Antibody design against a RelE/ParE family toxin

The site poses a problem of mixed chemistry: leucine, isoleucine and methionine side chains lie among arginines and glutamates on a largely helical surface, so a binder must cover nonpolar patches while accommodating nearby charges. The target is a type II toxin-antitoxin system RelE/ParE family toxin from Pseudonocardiales, possibly a single domain of it, and the binder is an antibody Fv. Every structure and binding outcome here is computed, not measured.

Target sequence: MTYKIEVDPEARDQIRGLPPALLNALGEVMSMLELTPWHGAPFVAANPDGSVRQIVFGHGGTTVVVYMILEHQLRVDVLKVMWVG

Starting design: VH: QVQLVQSGAEVKKPGSSVKVSCKASGGSSKFIAISWVRQAPGQGLEWMGWIWPFVGITNYAQKFQGRVIITADESSNTAYMELNSLKSEDTAVYYCAKQSSYRDSSFGFDGPSALDIWGQGTMVTVSS VL: DIVLTQTPLSLPVSLGDQASISCRSSQSLLYSNGNTYLHWYLQKPGQSPKLLIYKVSKRESGVPDRFSGSGSGTDFTLKISRVEAEDLGVYFCSQTNDDLSTTFGAGTKLELK

The two are predicted to dock like this:
């Protein structure tokens, strides 16, 4: 069972701004989202079962993907990709 | 399982251009870089560049900078490699290959970063 | 620019022999995240290259356990504990840089004596 990934325009622009060294790691994250998107941490800690999730990656935790799981549609919407560097 | 299927063999004259296609099918590979690698007859492997098809980011080997153009069509899951100003030394088999995907189990987002699936190769012959 | 030097370029063997192939990098392949993206491929005659070993020592799915990889820093080795006919072909080492650029060694031809 796989989820269909949709990427918001803001997130697309943020991806284009990433250094090439982070693209491999981001590709890994995207592949995980297709298979097991619920493995990400809740975006709001007080809502641990919430559909808005996040994944931190990159050395030193410099990059975050924020996404929403639309479980009934088997879809994941990538909302933001934030990099500090 | 992902498959990469390339366009057919080509015979070209010096000074012309060639454009080889690489279509991905089965599974999702659009979020992973697609590399182009060539092999002249009896020679080793030579990396030419990659594209991340989703957003069109490319990186070219310095030897091919200015002569190679790698593009992708996200909607058809197809990457293209165009090589311009062909010379007889460009006679080679041209491969596309994809970077390995995330593997299930412990996360660290530390997949292989290897070229795990290769196309069948496209022979390009440059002769006068 | 990273250069990978393989030795030997040709390795004649008998079936059942142990084989050892060396790959040396012009600079350390140890990244700040603790990983090393040194890989091994086998290209059999008339075929595309196939991934055997990734990240120094990890076997790709379906690769027999007679293949093992080792090394660190600049020096890496592929070993085959007992060569079978299906193992014949050209072995390439490869490294993936942090910008996803790739370098290949020149190859080692494993062939029958």
């Amino acid at each position: 069972m796989t989820y269909k990934i949709e990427v918001d325009p803001e997130a697309r622009d943020q991806i284009r701004g990433l250094p090439p060294a982070l693209l491999n790691a981001l590709g890994e994250v995207m592949s995980m989202l297709e298979l097991t998107p619920w493995h990400g941490a809740p975006f709001v800690a007080a809502n641990p079962d919430g559909s808005v999730r996040q994944i931190v990656f990159g050395h030193g935790g410099t990059t975050v993907v924020v996404y929403m799981i639309l479980e009934h549609q088997l879809r994941v919407d990538v909302l933001k990709v934030m990099w500090v560097g | 399982q992902v498959q990469l299927v390339q366009s057919g063999a080509e015979v070209k004259k010096p000074g012309s251009s060639v454009k080889v296609s690489c279509k991905a099918s089965g599974g999702s590979s659009k979020f992973i870089a697609i590399s182009w690698v060539r092999q002249a007859p009896g020679q080793g492997l030579e990396w030419m560049g990659w594209i991340w098809p989703f957003v069109g980011i490319t990186n070219y080997a310095q030897k091919f900078q200015g002569r190679v153009i790698i593009t992708a069509d996200e909607s058809s899951n197809t990457a293209y490699m165009e090589l311009n100003s062909l010379k007889s030394e460009d006679t080679a088999v041209y491969y596309c290959a994809k970077q390995s995907s995330y593997r299930d189990s412990s996360f660290g987002f530390d997949g292989p970063s290897a070229l795990d699936i290769w196309g069948q190769g496209t022979m390009v012959t440059v002769s006068s | 620019d990273i250069v990978l030097t393989q030795t030997p370029l040709s390795l004649p063997v008998s079936l059942g022999d142990q084989a050892s192939i060396s790959c040396r990098s012009s600079q350390s392949l140890l990244y700040s995240n603790g990983n090393t993206y040194l890989h091994w491929y086998l290209q059999k005659p008339g075929q595309s290259p196939k991934l055997l070993i990734y990240k120094v020592s990890k076997r790709e799915s379906g690769v027999p356990d007679r293949f093992s990889g080792s090394g660190s820093g600049t020096d890496f080795t592929l070993k085959i504990s007992r060569v079978e006919a299906e193992d014949l072909g050209v072995y390439f080492c490869s490294q993936t840089n942090d910008d996803l650029s790739t370098t290949f060694g020149a190859g080692t031809k494993l062939e029958l004596k």

Antibody residues carry H: for the heavy chain or L: for the light chain, and target residues have no prefix. Numbering is sequential along each chain. Each candidate is built on the best design so far and compared with it.

The first candidate carries H:G108Y, in CDR-H3, where the glycine has no consistent contact with the target. The mutation is predicted to boost binding and is kept. The tyrosine finds no lasting partner either, although H:Phe54 now reaches Met30, H:Phe107 meets Ile55 and H:Val55 gains a backbone hydrogen bond to Arg16. The effect may be indirect, since replacing glycine restricts a loop's flexibility.

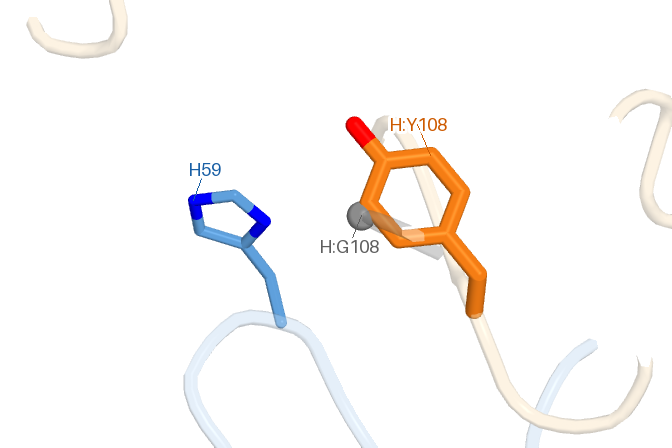
H:G108Y near His59, with the old binder overlaid on the new pose, the old side chain in gray, the new in orange and the target in blue. Only one of the repeated predictions is pictured each time, with dashes for its possible hydrogen bonds; the description keeps to bonds found in a majority of the models.

H:W50F shrinks a CDR-H2 ring that rests against Pro20 and Leu23. This is predicted to diminish binding sharply, and the tryptophan stays. No reliable pose emerges, so the new contacts are unknown. The broad indole may be needed to cover this patch or to support neighboring loops.

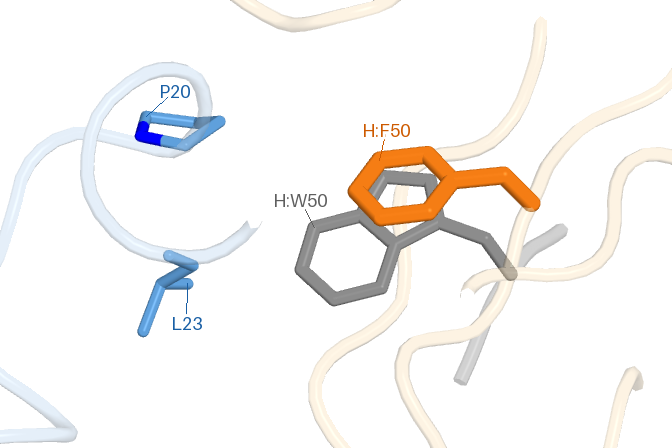
H:W50F with Pro20 and Leu23.

In CDR-H1, H:F31Y adds a hydroxyl to a ring lying across Gly27, Met30 and Glu34. The candidate is predicted to boost binding and becomes the best design so far. Tyrosine keeps those contacts and hydrogen bonds to Glu34, a natural partner for a hydroxyl. Elsewhere, L:Asp98 gains a backbone hydrogen bond with Ala21 and H:Phe107 leaves Met32 and Ile55, so the gain could reflect a wider adjustment of the pose.

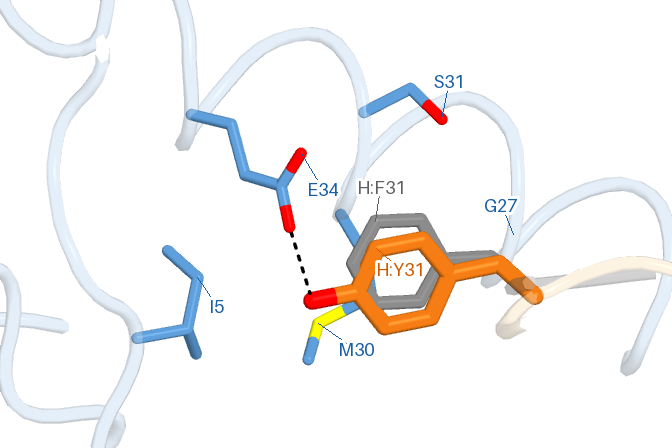
H:F31Y with Gly27, Met30 and Glu34.

H:Y31W puts a larger ring in place of that tyrosine, which touches Gly27 and Met30 and bonds to Glu34. It is predicted to diminish binding greatly and is dropped. Tryptophan also hydrogen bonds to Glu34 and reaches Ile5, but neighboring H:Lys30 loses its salt bridge to Glu34. The extra bulk probably disturbs the fit against the helix.

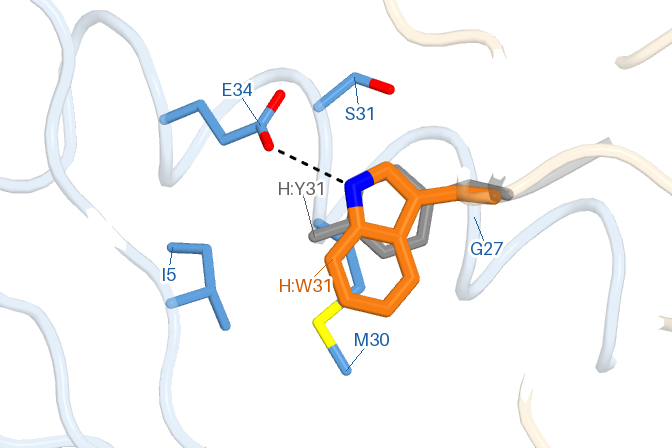
H:Y31W with Ile5, Met30 and Glu34.

H:F109I replaces a CDR-H3 ring that only grazes Ala25 and Glu28. Predicted binding is essentially unchanged, and phenylalanine remains. Isoleucine sits more closely against both residues, which suggests that tighter contact here is worth little.

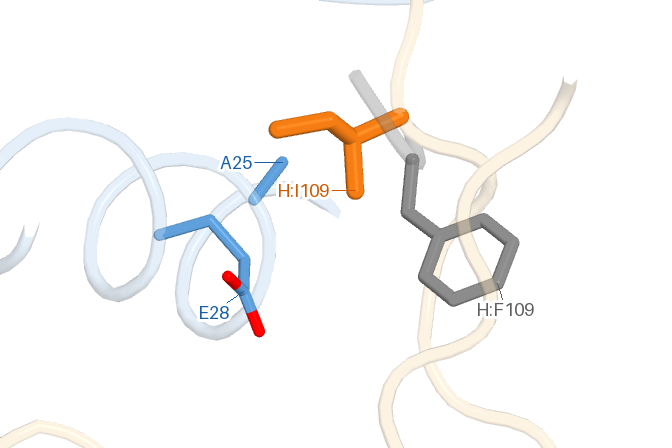
H:F109I with Ala25 and Glu28.

Back in CDR-H1, H:A33I enlarges an alanine that just brushes Asn24. This mutation is predicted to boost binding and is carried forward. Isoleucine reaches Leu23, while H:Ser28 and H:Tyr31 pick up Ser31, and H:Val55 trades Arg12 for Ile15. The branched side chain likely fills spare room beside the leucine, burying more nonpolar surface.

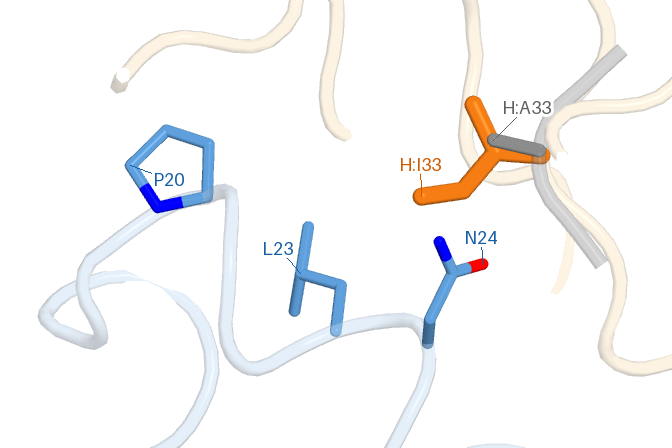
H:A33I with Pro20, Leu23 and Asn24.

H:Y31F removes the hydroxyl from the tyrosine, which now contacts Gly27, Met30 and Ser31 and still bonds to Glu34. Binding is predicted to hold steady, and tyrosine is retained. Phenylalanine covers the same residues without the hydrogen bond. In this background the bond appears dispensable, which cautions against crediting it for the earlier gain.

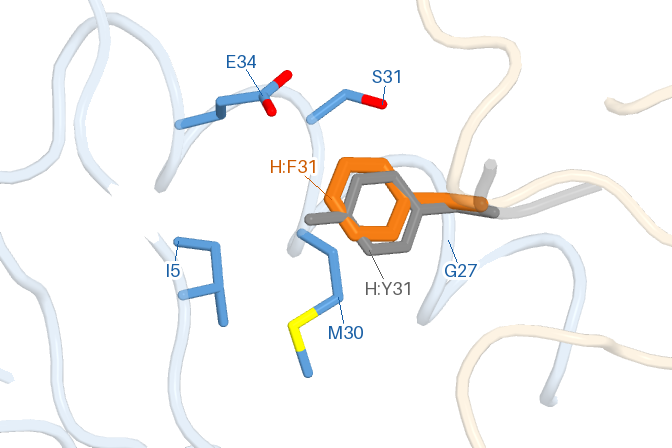
H:Y31F with Met30, Ser31 and Glu34.

H:Y108N substitutes a small amide for the CDR-H3 tyrosine that lacks a lasting target partner. The prediction shows no real change, so tyrosine stays. Asparagine only skims Gly58. Its equal performance fits the idea that leaving glycine behind matters more than adding a ring.

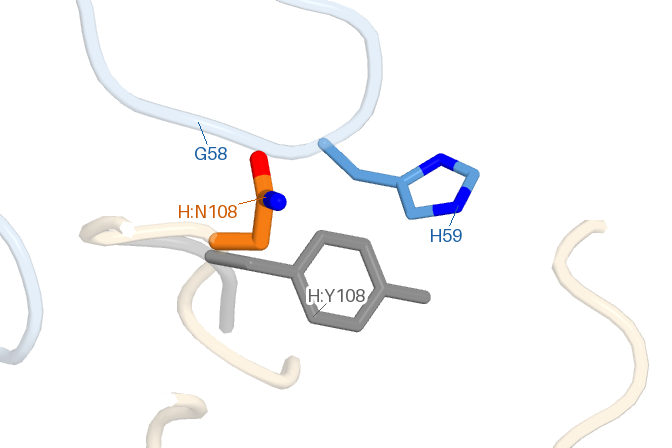
H:Y108N with Gly58 and His59.

H:S101H alters a CDR-H3 serine that lies against Glu28 and hydrogen bonds to it. The effect on predicted binding is neutral, and the mutation is not adopted. Histidine preserves the bond and also touches Asn24, so either polar side chain seems to satisfy the glutamate.

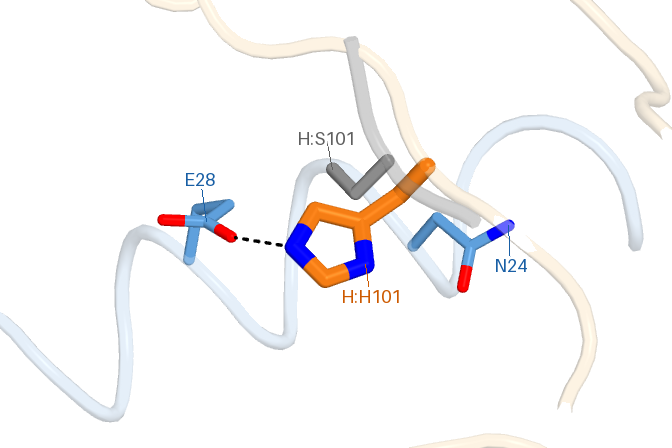
H:S101H with Asn24 and Glu28.

H:I57D introduces a negative charge in CDR-H2, where isoleucine nestles among Ile15, Arg16 and Leu23. The candidate is predicted to diminish binding severely and is discarded. Aspartate makes only faint contact with those residues, H:Val55 loses its bond to Arg16, and H:Phe107 leaves Glu28 and Val29. Despite the arginine, this spot probably calls for a hydrocarbon, as a carboxylate is costly to strip of water.

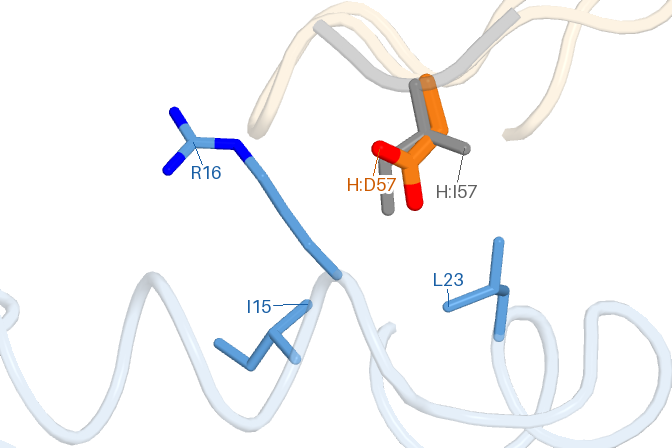
H:I57D with Ile15, Arg16 and Leu23.

H:F109W enlarges the phenylalanine that now leans on Ala25. Predicted binding stays about level, and the design is left as it is. Tryptophan adds contact with Glu28, but with three differently shaped side chains faring alike, the position looks permissive.

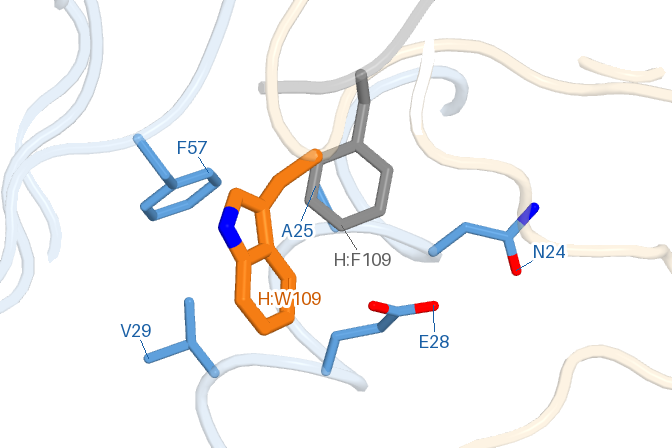
H:F109W with Ala25, Glu28 and Val29.

H:I57E places a longer acid at the isoleucine touching Ile15, Arg16 and Leu23. It is predicted to diminish binding by a wide margin, so isoleucine remains. Glutamate loses Ile15 and scarcely meets the other two, and H:Phe107 again leaves Glu28 and Val29. The added reach yields no salt bridge, reinforcing the inference that nonpolar contact is what counts here.

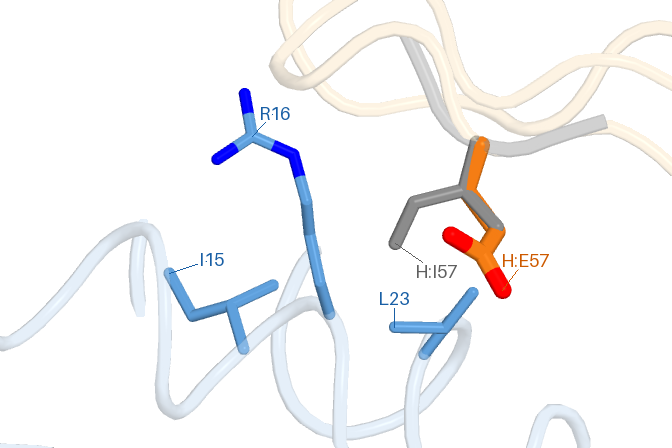
H:I57E with Ile15, Arg16 and Leu23.

H:F54H changes the CDR-H2 ring that contacts Val7 and Met30. This is predicted to diminish binding, and phenylalanine is kept. Histidine holds Met30 but loses Val7, and the H:Ser101 bond to Glu28 also disappears. A smaller, more polar ring is probably a poorer match for these greasy side chains.

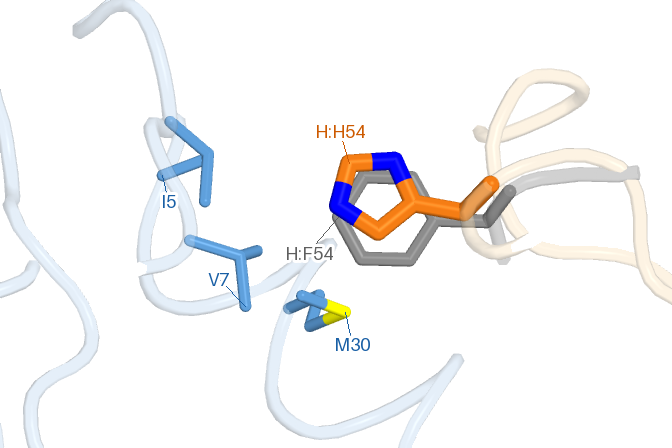
H:F54H with Ile5, Val7 and Met30.

H:I33Y swaps the isoleucine beside Leu23 for an aromatic residue. The mutation is predicted to diminish binding drastically and is set aside. Without a trustworthy pose the cause is uncertain, but a space that suits isoleucine may be too tight for a long, rigid ring.

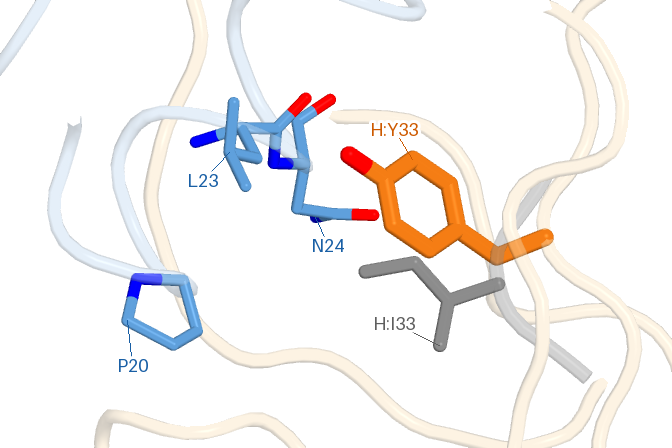
H:I33Y with Pro20, Leu23 and Asn24.

At the base of CDR-H3, H:Q99Y replaces a glutamine in marginal contact with Asn24. No appreciable shift in binding is predicted, and glutamine stays. Tyrosine is just as peripheral, which may explain the tolerance. H:Phe107 loses Glu28 and Val29 here too, so that loss alone is unlikely to explain the results with the acids.

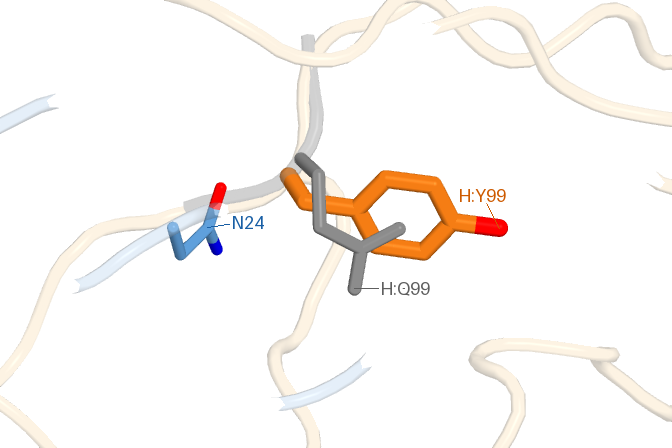
H:Q99Y with Asn24.

H:S100R changes the adjacent serine, whose backbone hydrogen bonds to Asn24. Binding is predicted to be much the same, and serine is retained. Arginine keeps the bond and adds no contact, as might be expected when the main chain does the work.

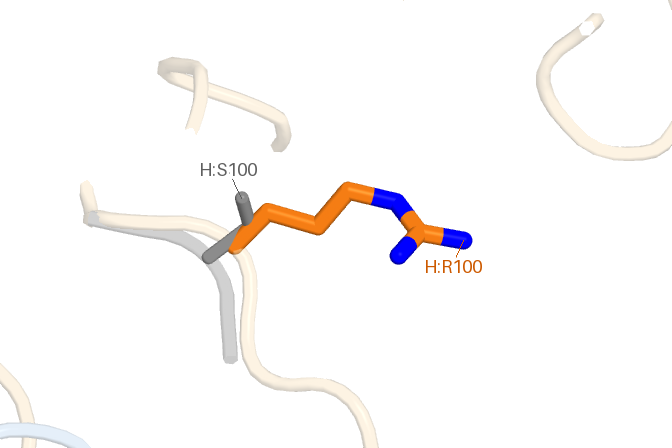
H:S100R, with no target residue close enough to be drawn.

The best design overall combines H:F31Y/H:A33I/H:G108Y. Together these mutations are predicted to boost binding greatly over the start, and the interface is modelled with confidence.

Final design: VH: QVQLVQSGAEVKKPGSSVKVSCKASGGSSKYIIISWVRQAPGQGLEWMGWIWPFVGITNYAQKFQGRVIITADESSNTAYMELNSLKSEDTAVYYCAKQSSYRDSSFYFDGPSALDIWGQGTMVTVSS VL: DIVLTQTPLSLPVSLGDQASISCRSSQSLLYSNGNTYLHWYLQKPGQSPKLLIYKVSKRESGVPDRFSGSGSGTDFTLKISRVEAEDLGVYFCSQTNDDLSTTFGAGTKLELK

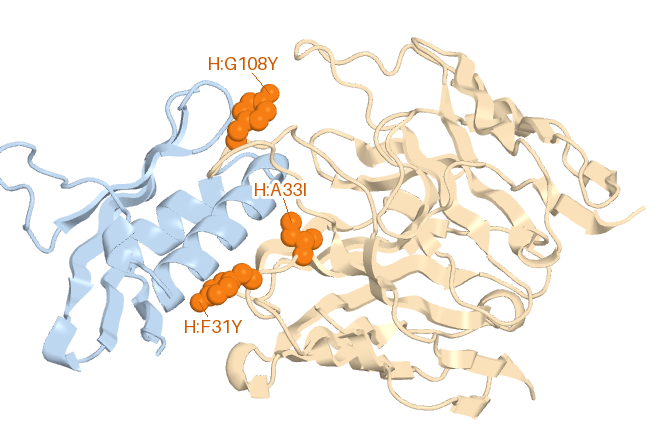
The final complex, with the target in pale blue, the binder in pale orange and the mutated side chains as orange spheres.

The predictions favor a closely fitted hydrophobic cluster around target Leu23: tryptophan at H:50, isoleucine at H:33 and H:57, and the untested H:Trp52, which also covers Ile15 and Leu26. They favor phenylalanine at H:54 against Val7 and Met30, and tyrosine or phenylalanine at H:31 across Gly27 and Met30. Around this core, the model pairs H:Lys30 with Glu34 and H:Arg103 with Glu28, though neither antibody residue is varied.

CDR-H3 appears more forgiving, accepting serine or histidine at H:101 for Glu28, tyrosine or asparagine in preference to glycine at H:108, and the alternatives tried at H:99, H:100 and H:109. The changes to avoid, on these predictions, are acids at H:57, a smaller ring at H:50, histidine at H:54, and excess bulk from tryptophan at H:31 or tyrosine at H:33.